An arginine on one strand of the target, a YugN-like family protein from Bacillales, stood out at this binding site. In the starting model it served as both a polar and a nonpolar partner, hydrogen bonding to a glutamine of the binder while a leucine and a methionine lay against it. The binder was a 66-residue minibinder with two helices joined by a loop. All structures and binding effects described here were computed, and none was tested by experiment.

Target sequence: MKFESFGIENITADLNRLDDLMPQYGLIRAEQWDYERVSYDRKFELKEGIFYLRILGYATEGDVGAHRAVIKLMVPLLGKHYYPHGVEYGEGEDFPSSLVKQSEKILAQVKEELTQFNGL

Starting binder sequence: QTEFELTQREKEALQARLRRRREERRRRGAGGAPTAEEEAEDERLQEALAPLMTKLEGMRYAMQHQ

Structure prediction before any mutation:
Amino acid sequence: MKFESFGIENITADLNRLDDLMPQYGLIRAEQWDYERVSYDRKFELKEGIFYLRILGYATEGDVGAHRAVIKLMVPLLGKHYYPHGVEYGEGEDFPSSLVKQSEKILAQVKEELTQFNGL
Amino acid sequence: QTEFELTQREKEALQARLRRRREERRRRGAGGAPTAEEEAEDERLQEALAPLMTKLEGMRYAMQHQ
Repeated sequence: MKFESFGIENITADLNRLDDLMPQYGLIRAEQWDYERVSYDRKFELKEGIFYLRILGYATEGDVGAHRAVIKLMVPLLGKHYYPHGVEYGEGEDFPSSLVKQSEKILAQVKEELTQFNGL
Repeated sequence: QTEFELTQREKEALQARLRRRREERRRRGAGGAPTAEEEAEDERLQEALAPLMTKLEGMRYAMQHQ
């Protein structure tokens, strides 16, 4: 599932700010696949299964490995975990309405934080 | 694994294309800024790259939890 209308896609932010902010909303940086991208994931353990809210980003400036990067965020994804295959972020999956609502609330809060300039 | 290896190669090809495009821009004139068209194409490449990396993540997870 994609959250295209939530204004997260194309936000640019300093990597250190993202690393400070995202954990406040349970979005934990995933294992690095390379030094030019990041993934922030929040796990949900529900009776319907295990789900992840994922915000991907890539460096437009600098280097993630050196913590000197400007990150451009991509469209947020909601996916369902399938043991032992991993998480499916594709279309056609049914998600609990409460999970979708919670995800939307988290994204709105993250957007608000990232679009407020604090002069830092 | 053959599917894993093919997916890894496709990912590496897109990453190499992105690196080459950035290097070409840097040579163009003291770190020349991308044009709007160049930014849009890089965005398309990054959007193509993301699902490959997610697929590789899933395959690595599956190999660890058999």

The binder's second helix supplied most of the interface, running from target Y58 and M74, past that arginine, R37, to the target's H81 to Y89 segment. From the first helix, Q15 and R22 reached target D34 and E36. Each variant was compared with the parent sequence, meaning the best design up to that point, and edits always refer to binder positions.

## Variant 1: Q46Y+L49S+R60T

In the binder's second helix, Q46 hydrogen bonded to target R37 and rested against target Y58, L49 lay along the same arginine, and R60 grazed target W33. The variant scored far below the parent sequence and was dropped. It could not be placed reliably on the target. Changing two partners of R37 at once may have been responsible, although no edit was tested alone.

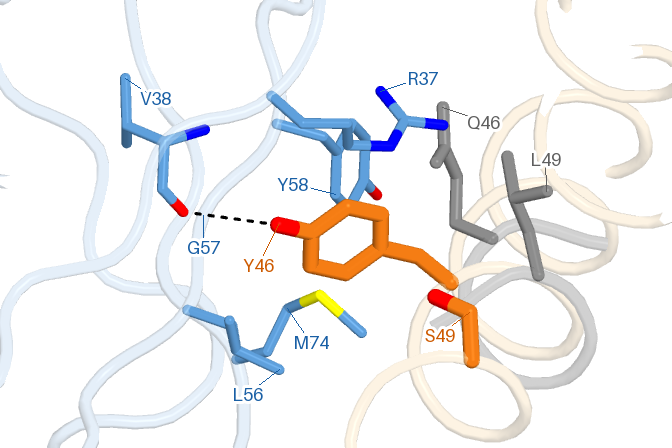
Q46Y+L49S near target R37, Y58 and M74, with old side chains in gray, new ones in orange and target residues in blue. Only one of the repeated predictions is pictured each time, with dashes for its possible hydrogen bonds; the text follows the consensus of the predictions, so the two can differ.

## Variant 2: A33K+E43Q

Binder A33 sat in the loop without a stable target contact, while E43, in the second helix, only brushed target N10, Y58 and K72. The predicted effect was positive, and both edits entered the parent sequence. Q43 formed a hydrogen bond to target N10, whereas K33 found no partner. An amide can both donate and accept hydrogen bonds, which plausibly suited this spot, but a contribution from K33 could not be excluded.

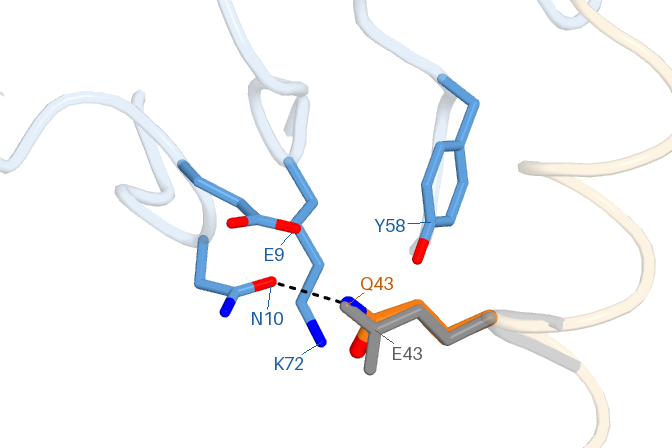
E43Q beside target E9, N10, Y58 and K72.

## Variant 3: Q46R+H65N

These edits replaced binder Q46, the partner of target R37 and Y58, and H65, which leaned on target Y83 at the end of the second helix. The calculation strongly disfavored the pair, and neither was kept. No dependable binding arrangement emerged. An arginine at 46 would have brought positive charge close to target R37, so repulsion was one possible cause.

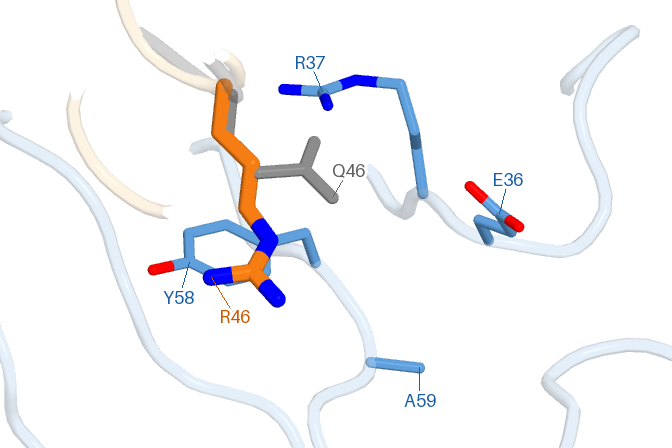
Q46R overlaid on the parent's pose, with target E36, R37, Y58 and A59.

## Variant 4: Q46M+T54M

Methionine replaced both binder Q46, with its hydrogen bond to target R37, and T54, which met target Y89 midway along the second helix. This variant underperformed by a wide margin in silico and was discarded. Its position on the target was uncertain. Methionine lacks the amide that bonded to R37, a plausible cost, but the share due to T54M was unknown.

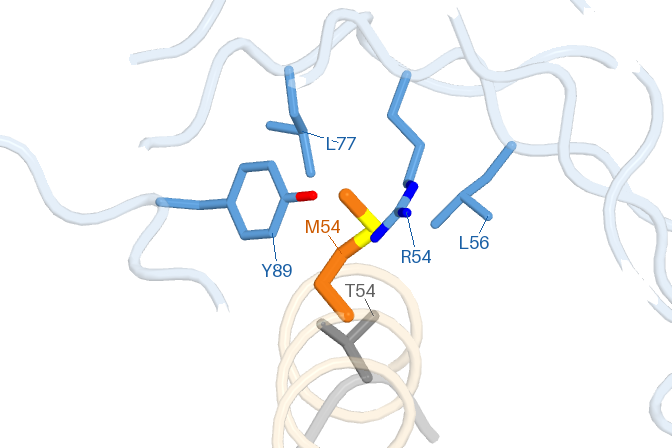
T54M among target R54, L56, L77 and Y89.

## Variant 5: T54W+A62I+H65S

Binder T54 contacted target Y89, A62 lightly touched target P84 and H85, and H65 sat against target Y83. With all three changed, the design was predicted to bind much worse, so the parent sequence stood. The model offered no trustworthy complex. Tryptophan may have been too bulky for position 54, though crowding at 62 or loss of the ring at 65 could also have mattered.

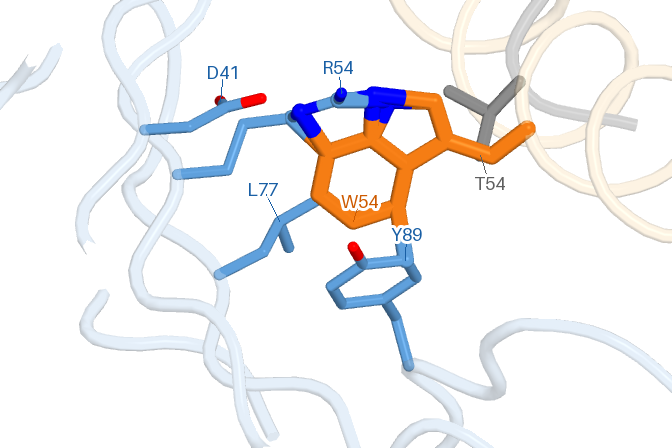
T54W with target D41, R54, L77 and Y89.

## Variant 6: L6E+M63L+H65N

Neither L6 in the binder's first helix nor M63 in its second had a lasting target contact, while H65 rested on target Y83. The predicted effect was negative, and the edits were left behind. N65 still lay against Y83 and even added a backbone hydrogen bond with it, so the contacts did not explain the decline.

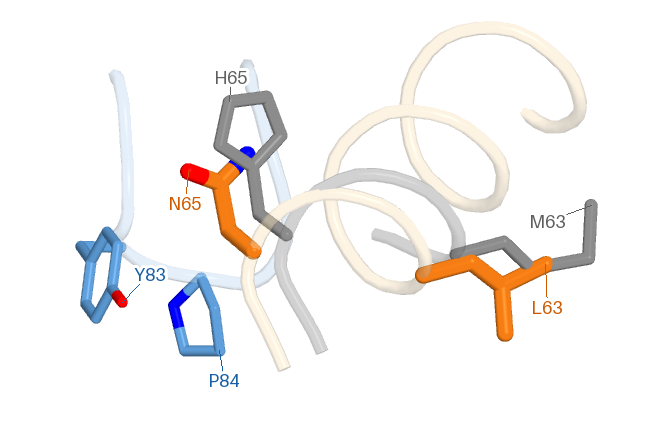
H65N+M63L shown with target Y83 and P84.

## Variant 7: Q43T+G58Y

Binder Q43 held the hydrogen bond to target N10, and G58, farther along the second helix, just reached target H85. The result fell far below the parent sequence in the calculation and was set aside. No convincing placement was found. Threonine may have been too short to reach N10, and its branched side chain tends to suit helices poorly, but its effect could not be separated from the tyrosine's.

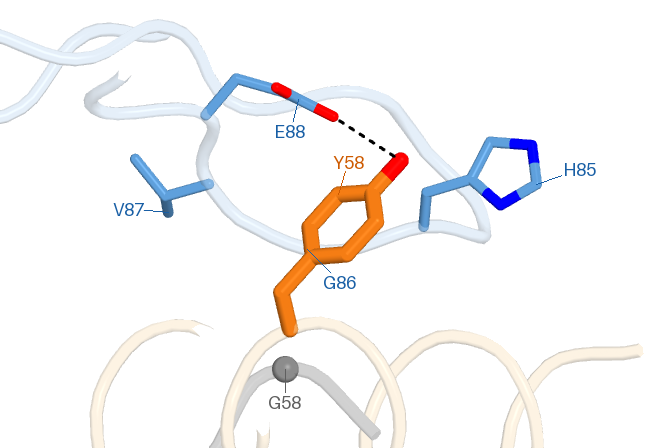
G58Y next to target H85, G86, V87 and E88.

## Variant 8: G58R

Here binder G58, with its glancing contact to target H85, was changed alone. The variant outperformed the parent sequence in silico and replaced it. R58 hydrogen bonded to the backbone of target H85, lay against G86 and formed a salt bridge with E88. The gain belonged to this one edit, probably because a long, positively charged side chain reached an acid that glycine could not. Arginine also favors a helix more than glycine does.

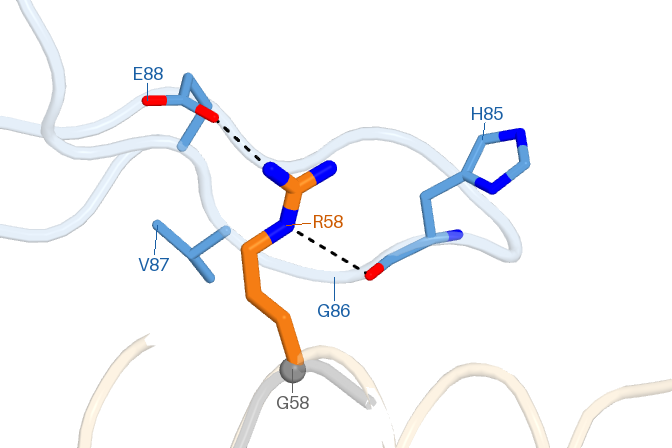
G58R alongside target H85, G86, V87 and E88.

## Variant 9: M53Q+E57N+H65Y

In the middle of the interface, binder M53 nestled against target W33 and R37, and E57 touched W33 while forming a salt bridge with target R54. Binder H65 met target Y83. The predicted effect was strongly negative, and nothing was carried forward. The complex could not be modeled with confidence. Losing a nonpolar contact and a charge pair together was a plausible cause, with the role of H65Y unresolved.

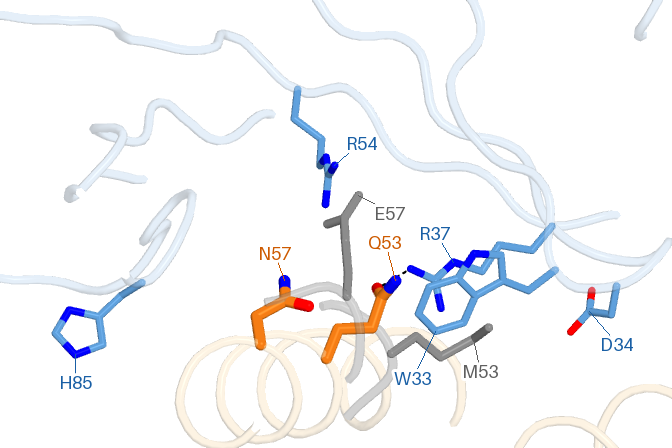
M53Q+E57N near target W33, R37 and R54.

## Variant 10: P34A

P34 lay in the binder's loop and had no persistent contact with the target. The variant scored about level with the parent sequence, which was retained. A34 made no stable contact either, suggesting that the modeled interface depended little on proline's rigidity here.

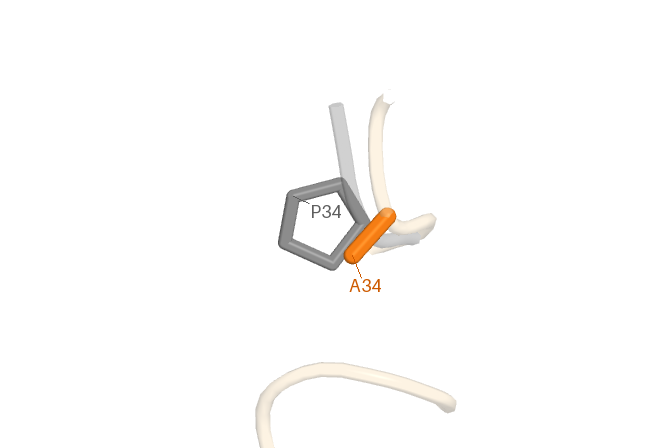
P34A, with no target residue near enough to be drawn.

## Variant 11: R22M+L49V+R58M

Binder R22 and R58 formed salt bridges with target E36 and E88, respectively, and R58 also engaged target H85 and G86. Binder L49 flanked target R37. This combination was heavily disfavored by the calculation and was not adopted. It yielded no reliable bound structure. Methionine retains much of arginine's length but none of its charge, so the binder may have lost anchors on both helices, with the shorter valine possibly adding to the cost.

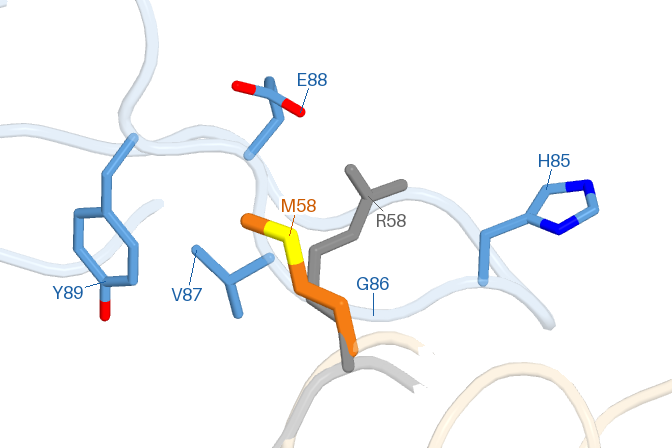
R58M superimposed on the parent's pose, beside target H85 through Y89.

## Variant 12: Q46Y+L49E

Binder Q46 and L49 both contacted target R37, and Q46 also lay against target Y58. The variant was predicted to bind worse, leaving the parent sequence unchanged. Y46 stayed against Y58 but hydrogen bonded to target E36 instead of R37. E49 gained a salt bridge with R37 while coming close to the like charge of target D34, and binder A50 lost contact with target M74. Repulsion and a disturbed fit may have outweighed the new bonds.

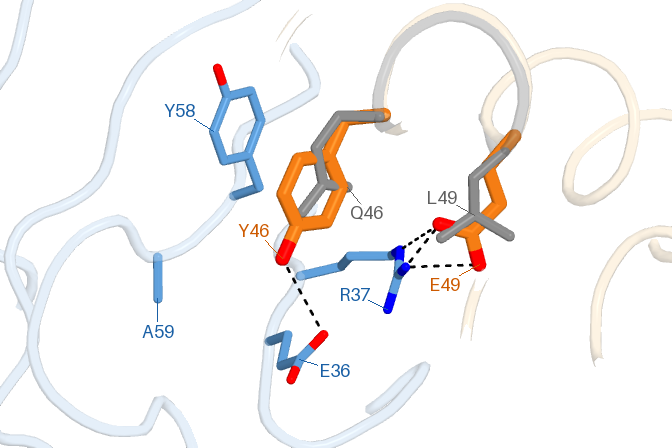
Q46Y+L49E facing target E36, R37, Y58 and A59.

## Variant 13: E47V

E47, in the binder's second helix, sat near target E9, placing two negative charges close together. With valine there, the design scored below the parent sequence, so glutamate stayed. V47 removed the like-charge pairing and touched target M74, changes that did not account for the loss. Valine's weaker preference for helices was one possible explanation.

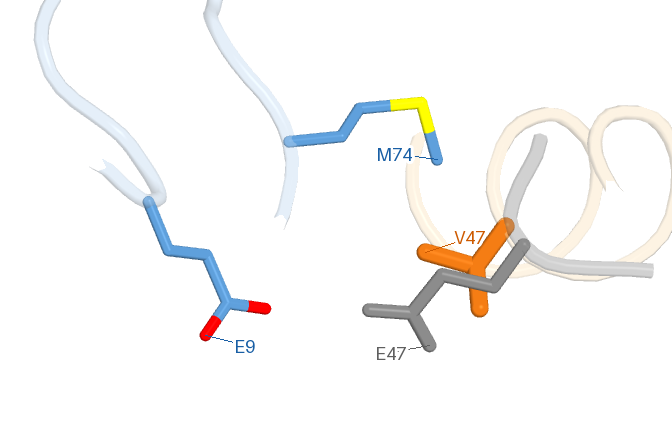
E47V with target E9 and M74.

## Variant 14: E23A+Q46N+T54L

E23, in the binder's first helix, had no regular target partner. Binder Q46 engaged target R37 and Y58, and T54 touched target Y89. The calculation favored this variant, and all three edits joined the parent sequence.

N46 preserved both of glutamine's interactions, while binder L54 contacted target R54 as well as Y89. Elsewhere, binder R22 gained a hydrogen bond to the backbone of target G62, and R58 lost contact with target G86. Keeping an amide at 46 while adding nonpolar surface at 54 plausibly improved the fit, although no single edit could be credited.

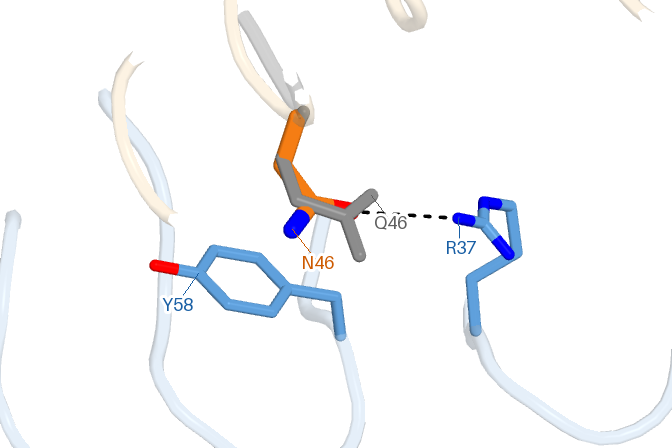
Q46N beside target R37 and Y58.

## Variant 15: R58K+A62R

Binder R58 now lay along target V87 and paired with E88, while A62 skimmed target P84 and H85. The predicted effect was roughly neutral, and the parent sequence was kept. K58 reproduced the arginine's contacts, and R62 engaged the target no more than alanine had. Either positive side chain therefore seemed able to serve at 58.

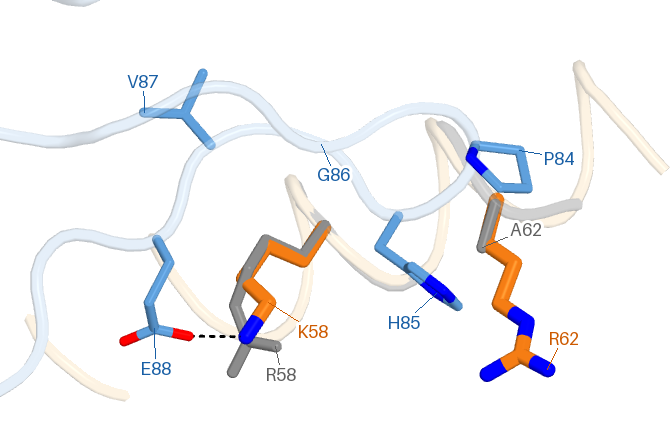
R58K+A62R along target P84 through E88.

## Variant 16: L18K+E47V

L18, in the binder's first helix, made marginal contact with target R37, and binder E47 remained near target E9. The pair greatly underperformed in silico and was rejected. No well-defined complex resulted. E47V alone had done less harm in an earlier parent sequence, which suggested an added penalty from placing lysine's positive charge near R37.

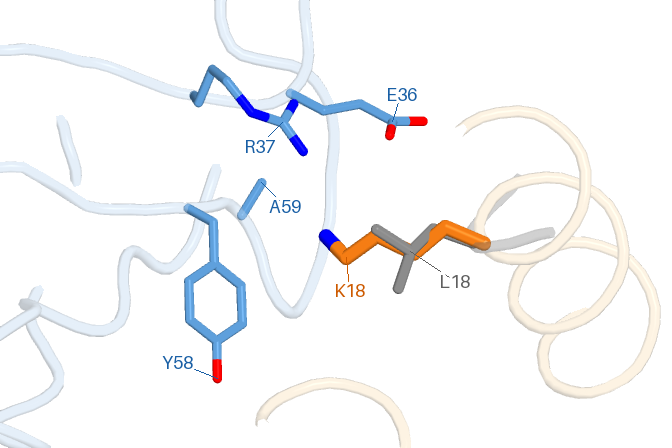
L18K laid over the parent's pose, with target E36, R37, Y58 and A59.

## Variant 17: R58W+R60E+A62Y

Binder R58 supplied the salt bridge to target E88, whereas R60 only grazed target W33, and A62 target P84 and H85. The variant was disfavored by the calculation and went no further.

W58 spread across target H85 through E88, hydrogen bonding to the H85 backbone and to E88, and Y62 settled against P84 and H85. Binder R22 added contact with target E36, and Q43 bonded to target K72, while E60 had no steady partner. These added contacts did not explain the outcome, but the lost salt bridge or the charge reversal at 60 may have cost more than they returned.

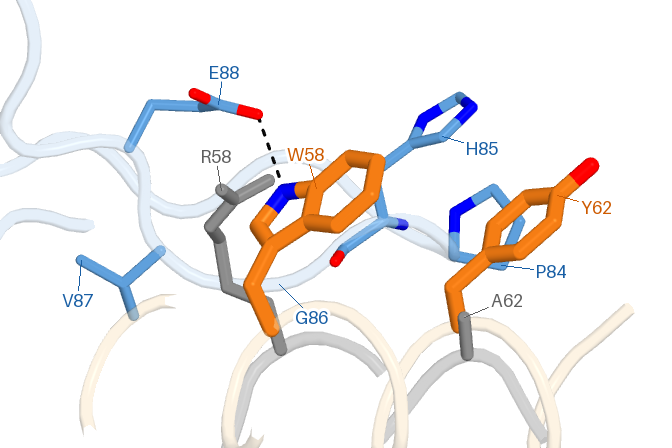
R58W+A62Y next to target P84 through E88.

## Variant 18: M53I+E57K+Y61H

Binder M53 contacted target W33 and R37, and E57 touched W33 and paired with target R54. Binder Y61 hydrogen bonded to target H81 and fitted against H81, P84, H85 and G86. Predicted binding was far worse, and the edits were abandoned. The binder had no credible placement. Lysine at 57 probably turned attraction to R54 into repulsion, though the shorter side chains at 53 and 61 could also have contributed.

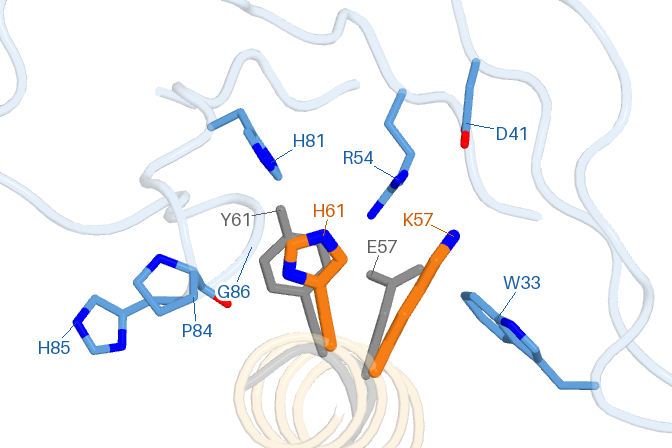
Y61H+E57K among target W33, R54, H81, P84 and H85.

## Variant 19: N46E+A50N+R58W

Binder N46 engaged target R37 and Y58, A50 sat against target M74, and R58 met target V87 and E88. This variant scored far below the parent sequence and was not retained. Its binding geometry was unresolved. Because W58 had allowed a defined complex in variant 17, suspicion fell on losing the amide at 46 or putting a larger, polar residue against M74.

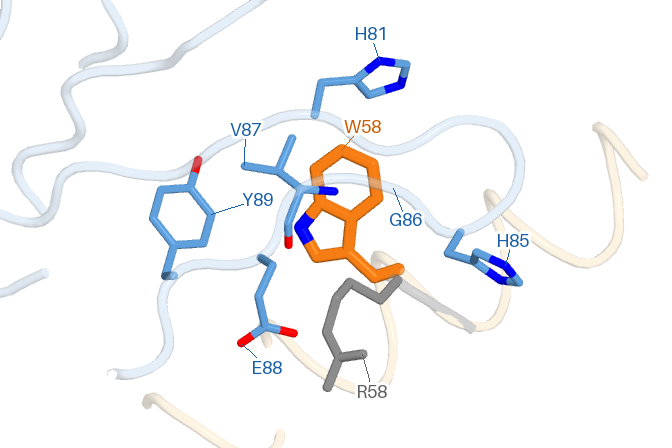
R58W overlaid on the parent's pose, near target H81 and H85 through Y89.

## The resulting design

The best design overall was variant 14, which carried E23A+A33K+E43Q+Q46N+T54L+G58R relative to the start. It was predicted to bind far better than the starting sequence, and its interface was modeled with confidence.

Final binder sequence: QTEFELTQREKEALQARLRRRRAERRRRGAGGKPTAEEEAEDQRLNEALAPLMLKLERMRYAMQHQ

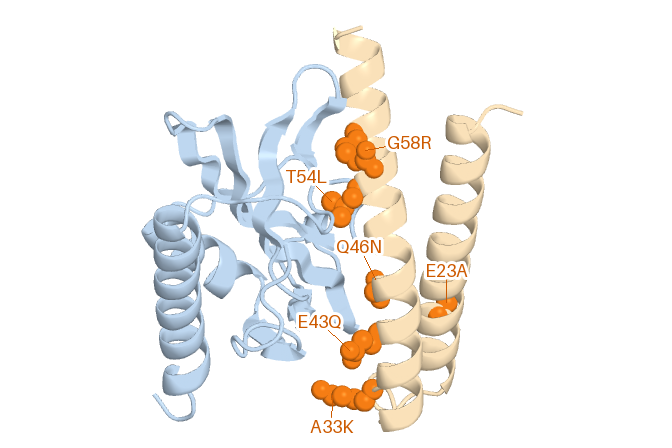
The whole final complex, with the target in pale blue, the binder in pale orange and side chains that differ from the start as orange spheres.

## What the target wanted from a binder

The predictions favored a second helix that combined specific polar partners with moderately sized nonpolar side chains. Amides at binder positions 43 and 46 bonded to target N10 and R37. Binder L49, A50, M53 and L54 covered the surface formed by target R37, M74, W33, R54 and Y89, and the rings of Y61 and H65 met the target's H81 to G86 segment. Several of these positions were changed only in combination, so their individual importance remained an inference.

The favored designs also matched charges, with an acid at binder 57 for target R54, an arginine at 22 for target E36, and a long positive side chain at 58 for target E88. Arginine at 58 had the clearest support, having improved the prediction on its own. Binder Q15, never edited, added a hydrogen bond to target D34.

The calculation disfavored variants that gave up the amide at 46, removed those salt bridges, or put valine at 47, as well as combinations that placed positive charge near target R37 or an acid near target D34. Extra aromatic contact did not by itself bring better predicted binding, and the gains came when existing hydrogen bonds and charge pairs were preserved as new contacts were added.